# Tuning a minibinder against a rhodanese domain

The starting design is a 72-residue helical minibinder, and its target is a rhodanese domain-containing protein from an unclassified Methanothrix.

Target sequence: MIVDARAPDQFGASHIDGAINIDYNRVIEGFWLKDDSALSEIFVDLKEDRPVAVYTKNGGQASIVWYALILQGYDASLYTWNDWLRHQS

Starting design: SRYRRRIRNDVVLVLLVLDRYLDEHDIDSFSSLEEFLDVLRQFAREEYPDDPEFPEKVRDAIRELRRVFGAQ

Folding the sequences together gives this model.
Amino acid sequence: MIVDARAPDQFGASHIDGAINIDYNRVIEGFWLKDDSALSEIFVDLKEDRPVAVYTKNGGQASIVWYALILQGYDASLYTWNDWLRHQS
Amino acid sequence: SRYRRRIRNDVVLVLLVLDRYLDEHDIDSFSSLEEFLDVLRQFAREEYPDDPEFPEKVRDAIRELRRVFGAQ
């Protein structure tokens, strides 16, 4: 499973094939992660028994979603866009 | 627990600041979690001057990330 943690307009313009969009700002409120029940709802379309790759251009925004996924018990890995492309080749 | 939530909040703050640092320095690749953590250590030396406790927050964030990702 592939998560694009960028803004919806960036996702809509272009994204890695098969990725779903979970904007990183959805998982935070101010400077804090949302509570467990809110995060569970945000991640509802992800399957807990499958690995999750999270990317953004440089990985910074992706790292916030990645941390939230790990705390929710997902097997999550962090990539930059170009590192993900190289990982596939 | 209450202190674990504080640590989680510190990790998120550190990662938000790291996002800006990565953009400013055109860092867009890392080959491992340890290299990702090395970026955190490097920007701690360049510290954000408005928070005198920021270097400690970075150290705590690195410890927490290693704990949850098994990087030790």

The binder's first helix lies along the target helix that runs from Gly60 through Tyr67 to Leu71. The loop that follows forms hydrogen bonds with target Thr80, Asp83 and Arg86, while the second and third helices meet target Trp66, Tyr67, Ile70 and Leu78.

All structures and binding effects here come from prediction, not laboratory tests. Each step mutates the incumbent, the best binder so far, and is judged against it.

## Step 1: V11I+L15M+D19N

In the first helix, Val11 touches target Tyr67, Leu15 touches target Ser63 and Ile64, and Asp19 rests on target Gly60 and hydrogen-bonds to the Gln61 backbone. The predicted verdict is strongly destabilizing for binding. No reliable pose emerges, and the blame cannot be divided among the mutations.

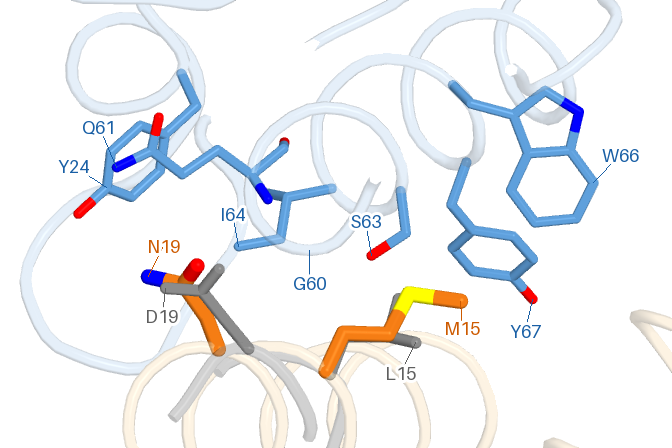
L15M and D19N near target Gly60, Gln61, Ser63 and Ile64, with old side chains gray, new ones orange and target residues blue. Only one of the repeated predictions is pictured each time, with dashes for its possible hydrogen bonds; a bond that most other predictions lack is treated as absent in the text.

## Step 2: L33Q

Binder Leu33, in the second helix, leans on target Trp66. With L33Q, the complex is expected to be about as stable as before. Glutamine finds no lasting partner, suggesting that the leucine contributes little. The starting design remains the incumbent.

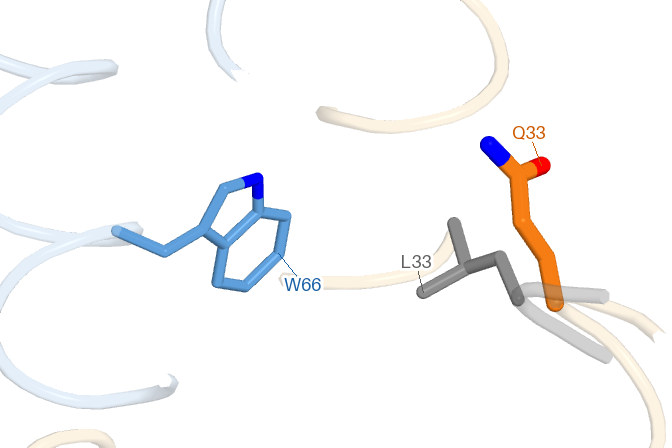
L33Q beside target Trp66.

## Step 3: R8I+L22S+D28L

Arg8 lies against target Tyr67 and Leu71. Leu22 and the loop's Asp28 both touch target Asn58, and Asp28 also makes a backbone hydrogen bond to target Thr80. In the model, these mutations render the binder less sticky. Ile8 trades Tyr67 for target Leu33, Ser22 adds a backbone bond to Asn58, and Leu28 loses the Thr80 bond, a plausible part of the cost.

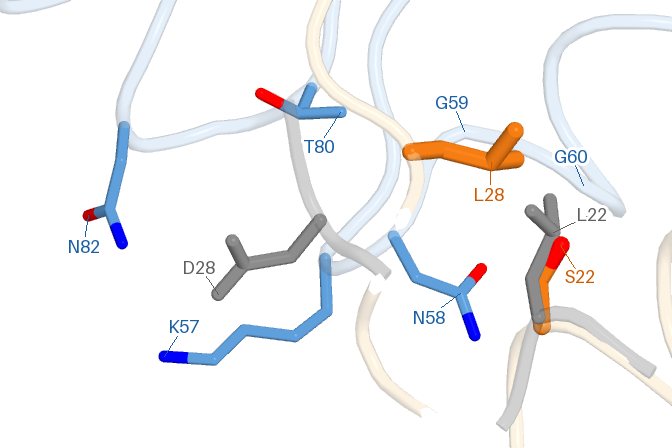
D28L and L22S near target Asn58, Gly59 and Thr80.

## Step 4: L22T

Leu22, late in the first helix, covers target Asn58. The computed binding call for L22T is a loss. Threonine hydrogen-bonds to Asn58, but binder Asp28 stops touching that residue. The new bond apparently does not repay the loss of leucine's larger nonpolar surface.

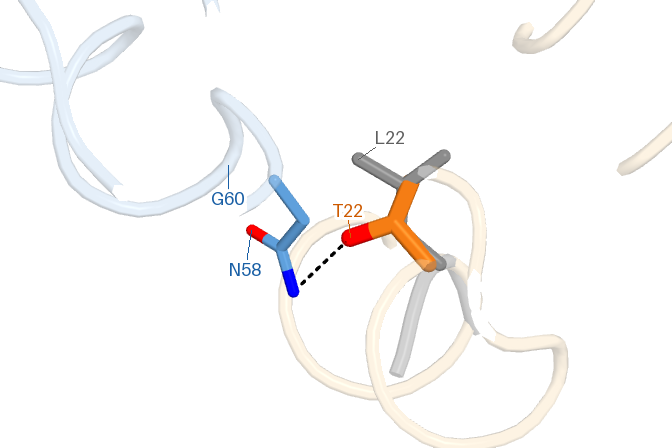
L22T near target Asn58 and Gly60.

## Step 5: L15Y

Leu15 sits against target Ser63 and Ile64. L15Y is predicted to be severely destabilizing for binding. The model cannot place the binder confidently, perhaps because a site fitted to leucine's shape cannot take a long, rigid ring.

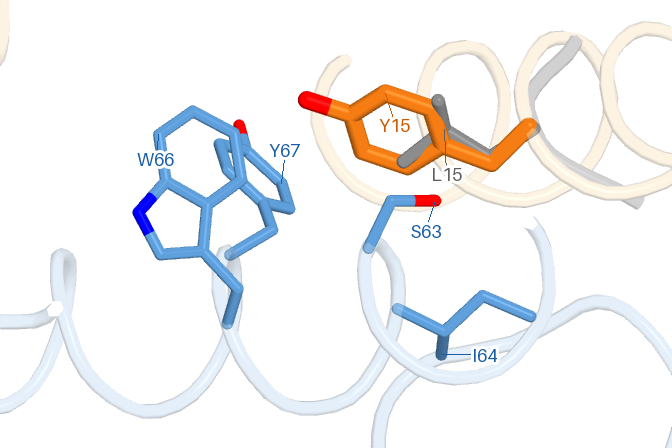
L15Y near target Ser63, Ile64, Trp66 and Tyr67.

## Step 6: R8H+V11I+F30V

Arg8 and Val11 both meet target Tyr67, and Arg8 also reaches target Leu71. The loop's Phe30 lies on target Leu78 and Thr80, with a backbone bond to target Asp83. Assuming the binder acquires these mutations, the complex is expected to be far less stable. His8 gains a hydrogen bond to Tyr67 and Ile11 keeps its contact, but Val30 only grazes the target and the loop's bonds to Thr80 and Asp83 vanish. The loosened loop is the likeliest cause.

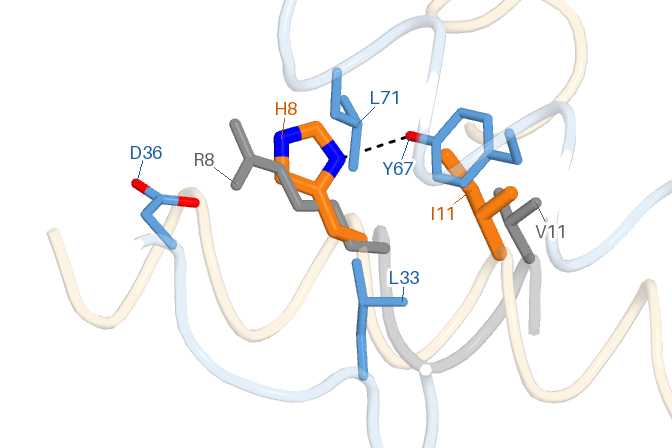
R8H and V11I near target Leu33, Tyr67 and Leu71.

## Step 7: L65S

Leu65, in the third helix, touches target Tyr67. L65S renders the modelled binder much less sticky, and no dependable pose remains. A small polar serine probably leaves a gap beside the ring and may also weaken the binder's own core.

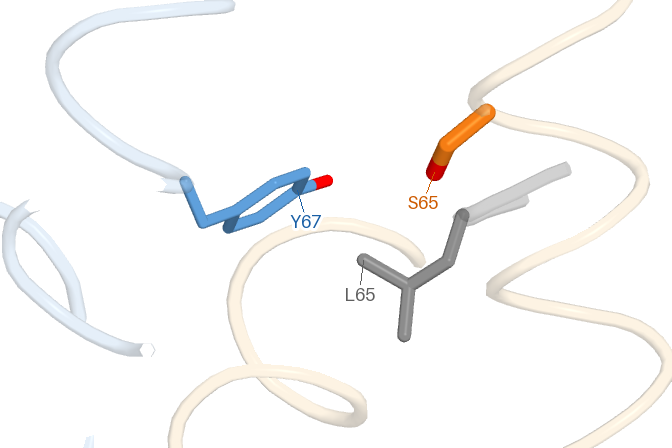
L65S beside target Tyr67, with the variant overlaid on the earlier design's pose.

## Step 8: V11A+V12A+E56R

Val11 and Val12 flank target Tyr67, and Val12 also touches target Leu33. Glu56, in the third helix, has no regular partner on the target. The predicted call is a loss. Ala11 still reaches Tyr67, Ala12 keeps only Leu33, and Arg56 stays unengaged. Thinner packing around the tyrosine may be responsible.

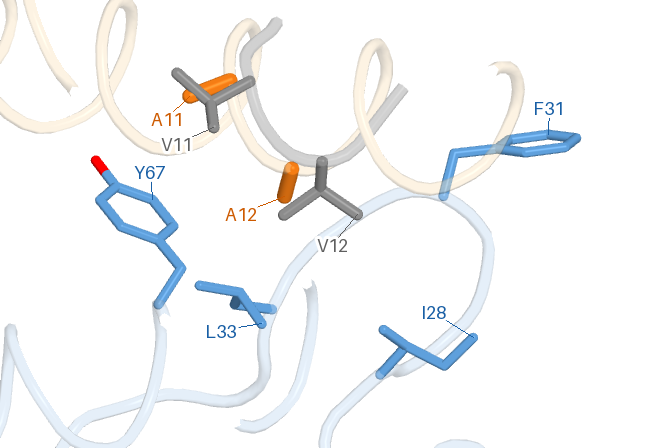
V12A and V11A near target Phe31, Leu33 and Tyr67.

## Step 9: V11P

Val11 meets target Tyr67 from within the first helix. The computed verdict on V11P is destabilizing for binding. Proline keeps that contact, but others shift, with binder Val12 and Leu13 now touching target Phe31. Lacking a backbone amide hydrogen, proline probably distorts the helix.

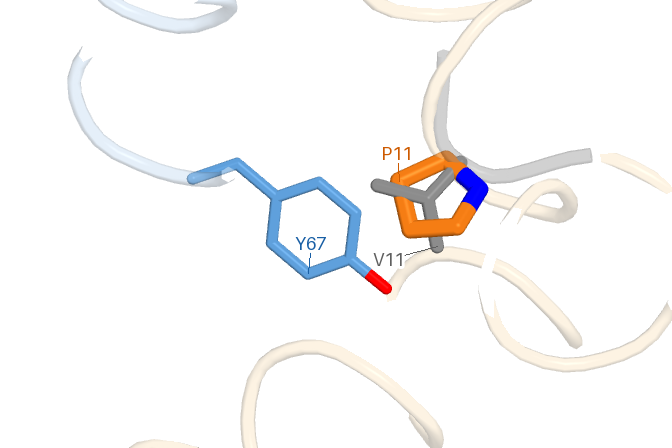
V11P beside target Tyr67.

## Step 10: V11T+Q42R+F69H

Val11 touches target Tyr67, Gln42 in the second helix has no steady target contact, and Phe69 in the third lies on target Trp66 and Ile70. With these mutations, the complex is predicted to be more stable. Thr11, similar in shape to valine, keeps Tyr67, while Arg42 stays unengaged and His69 only brushes Trp66. Binder Gln72 now reaches Ile70, but the contacts do not clearly explain the gain or credit any one mutation. This variant becomes the incumbent.

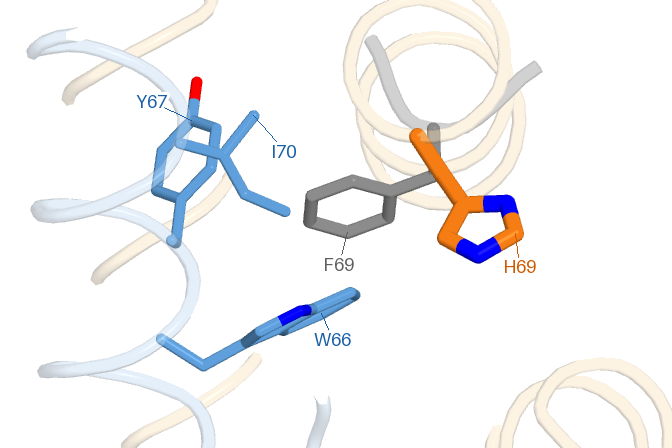
F69H near target Trp66, Tyr67 and Ile70.

## Step 11: L22Q

Leu22 still rests on target Asn58. In the prediction, L22Q makes the binder less sticky than the new incumbent. Glutamine hydrogen-bonds to the backbone of target Asn58 and Gly60. As with threonine, the bonds may merely replace ones made with water, while leucine's nonpolar cover is lost.

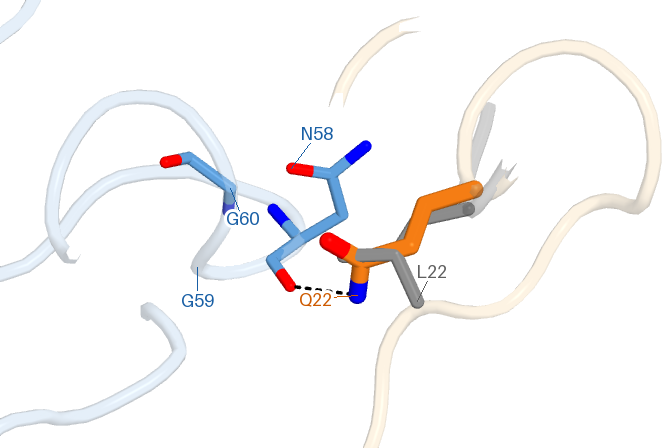
L22Q near target Asn58, Gly59 and Gly60.

## Step 12: L16I

Leu16, in the first helix, touches target Phe31 and Ile64. The modelled binding call for L16I is essentially no change. Isoleucine keeps Phe31 and gives up Ile64, while binder Leu15 picks up target Tyr67. This nonpolar patch seems to tolerate either isomer, and the incumbent stays.

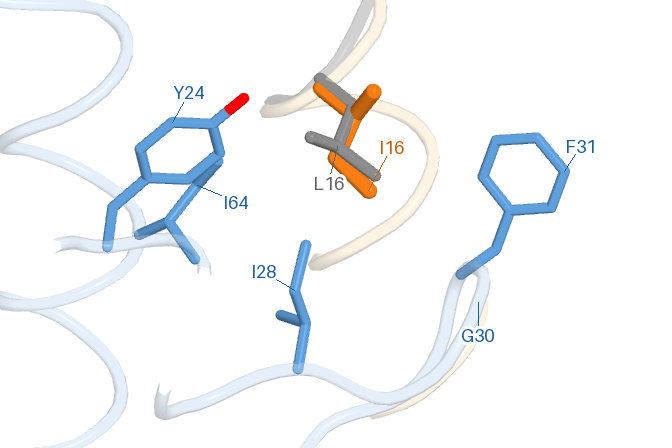
L16I near target Phe31 and Ile64.

## Step 13: Q72F

The C-terminal Gln72 touches target Ile70 and hydrogen-bonds to the backbone of target Tyr74. Q72F is predicted to be about neutral for binding. Phenylalanine keeps Ile70 without the bond, so the bond may be worth little, or nonpolar contact may offset it. Gln72 is retained.

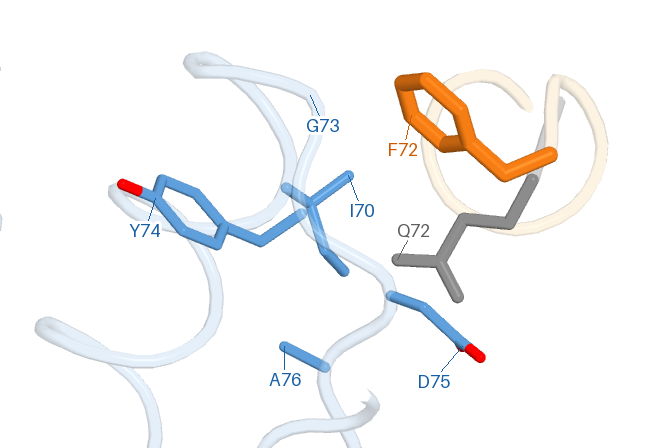
Q72F near target Ile70, Tyr74 and Ala76.

## Step 14: L15I+D23E+D28A

Leu15 contacts target Ser63 and Ile64, Asp23 skims target Asn58, and Asp28 holds target Asn58 and Thr80. Given these mutations, the complex is expected to be much less stable. Ile15 loses Ser63, Glu23 remains marginal and Ala28 disengages, while binder Ser29 and Phe30 lose their bonds to target Asp83. Both the helix's fit and the loop's grip may suffer.

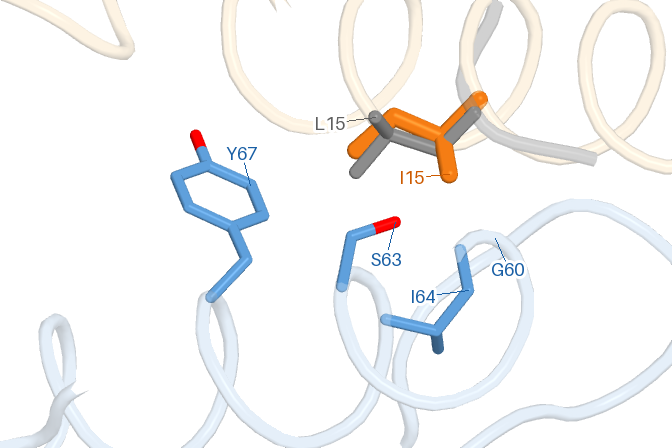
L15I near target Ser63, Ile64 and Tyr67.

## Step 15: R8A+T11V+S29G

In the incumbent, Arg8 touches target Leu33, Tyr67 and Leu71 and forms a salt bridge with target Asp36. Thr11 meets Tyr67, and Ser29 hydrogen-bonds to target Asp83. This combination leaves the modelled binder less sticky. Ala8 and Val11 touch only Tyr67, and the loop loses its bonds to target Thr80 and Asp83. The missing salt bridge and a floppier glycine loop could each contribute.

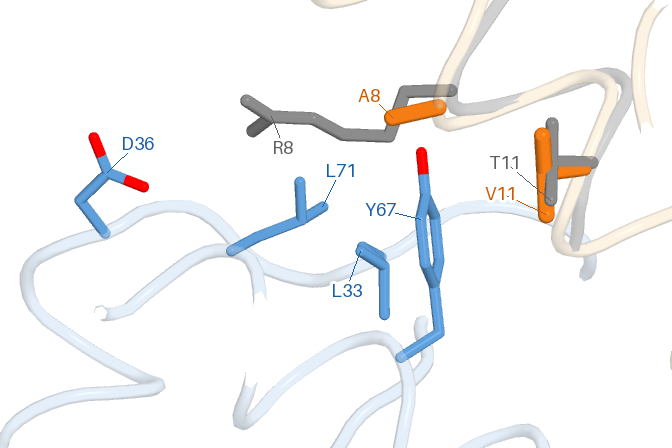
R8A and T11V near target Leu33, Asp36, Tyr67 and Leu71.

## Step 16: F30M

Phe30 spreads over target Leu78, Tyr79 and Thr80, its backbone bonded to target Asp83. The predicted call for F30M is a loss. Methionine touches target Gly59 instead, and neither it nor binder Ser29 bonds to Asp83. Together with the valine of step 6, this suggests that the broad ring seats the whole loop.

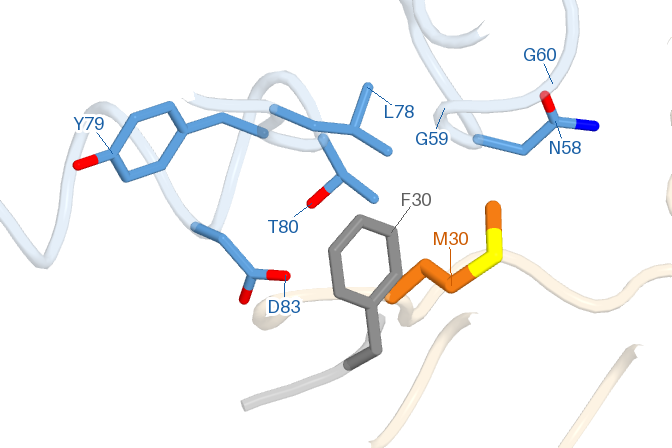
F30M near target Gly59, Leu78, Tyr79, Thr80 and Asp83.

## Step 17: L33F

Binder Leu33 rests on target Trp66. The computed verdict on L33F is stabilizing for binding. Phenylalanine keeps that contact, binder His69 settles onto Trp66 too, and Gln72 bonds to the backbone of target Ala76. Since glutamine costs little here, leucine probably underuses the tryptophan's flat surface, which an aromatic ring can cover better. L33F joins the incumbent.

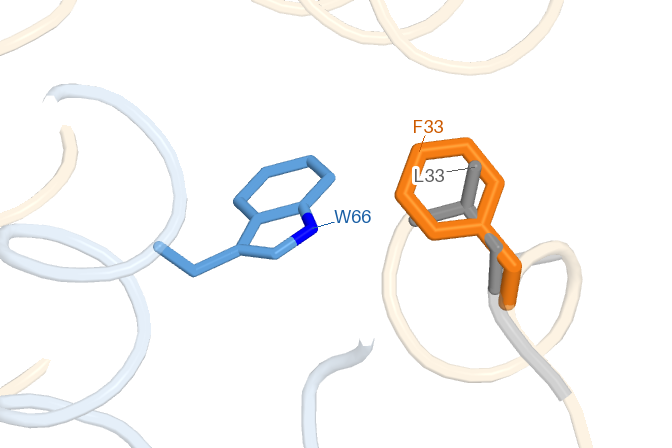
L33F beside target Trp66.

## Step 18: L22S+F33L+E64Q

Leu22 touches target Asn58, Phe33 touches target Trp66, and Glu64 in the third helix rests on target Tyr67 and hydrogen-bonds to it. With these mutations, the predicted complex is far less stable. Gln64 and the restored leucine keep their partners, but Ser22 hardly reaches Asn58, and binder Ser29 loses its bond to target Arg86. Undoing step 17 and removing Leu22 probably both matter, while the effect of E64Q alone is unknown.

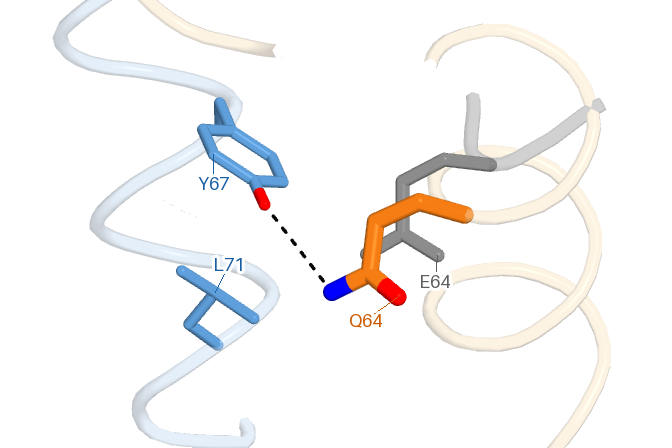
E64Q near target Tyr67 and Leu71.

## Step 19: D19P+S29V+F36Q

Asp19 lies on target Gly60 and Gln61 and bonds to the latter's backbone. Ser29 bonds to target Asp83 and Arg86, and Phe36 in the second helix touches target Ser63 and Leu78. In the model, these mutations make the binder much less sticky. Pro19 stays in contact without the bond, while Val29 and Gln36 only skim the surface. Losing polar anchors and aromatic packing together probably explains the large drop.

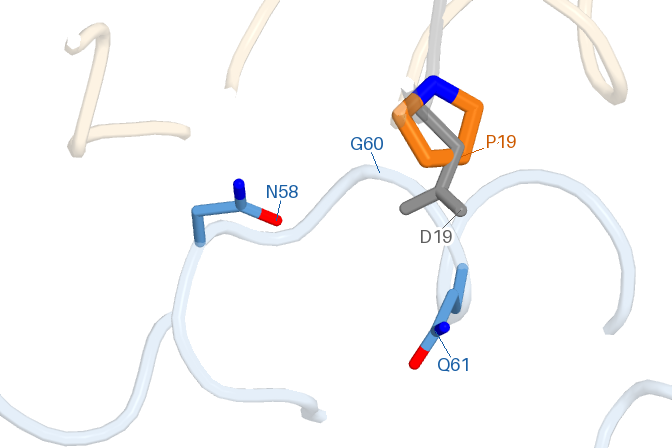
D19P near target Asn58, Gly60 and Gln61.

## What the predictions favor

The best design comes from step 17 and carries V11T+L33F+Q42R+F69H. It has a confidently modelled interface and is predicted to bind better than the start.

Final design: SRYRRRIRNDTVLVLLVLDRYLDEHDIDSFSSFEEFLDVLRRFAREEYPDDPEFPEKVRDAIRELRRVHGAQ

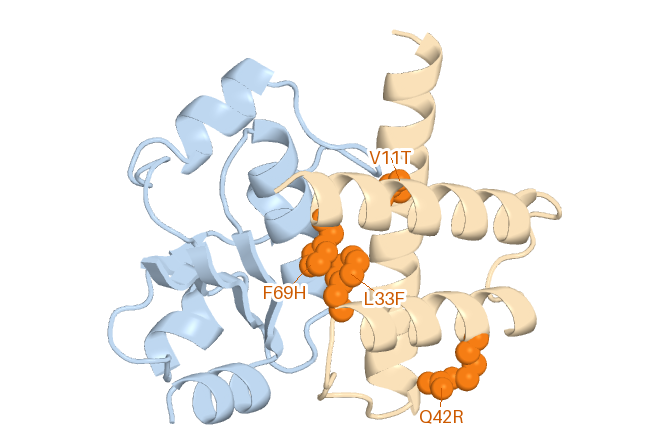
The final complex, with the target pale blue, the binder pale orange and side chains that differ from the start shown as orange spheres.

The predictions favor close nonpolar packing along the target's Ser63 to Tyr67 surface. Single mutations support leucine at binder positions 15 and 65 and phenylalanine at 33, facing target Trp66. Nearby, binder position 11 accepts threonine, and 16 takes leucine or isoleucine. Binder Leu22 is preferred over target Asn58, and binder Phe30 appears to hold the loop against target Thr80 and Asp83.

The evidence for binder Arg8, Val12, Asp19, Asp28, Ser29 and Phe36 comes only from combined mutations, but it favors keeping them: Val12 and Phe36 for packing, Arg8 for its salt bridge, and the others for hydrogen bonds. Binder position 72 appears more forgiving.

The changes to avoid are a bulky ring at 15, a small polar residue at 65, proline within the first helix, and anything that loosens the loop. Polar replacements at 22 also fare poorly, even when the model shows them making new hydrogen bonds.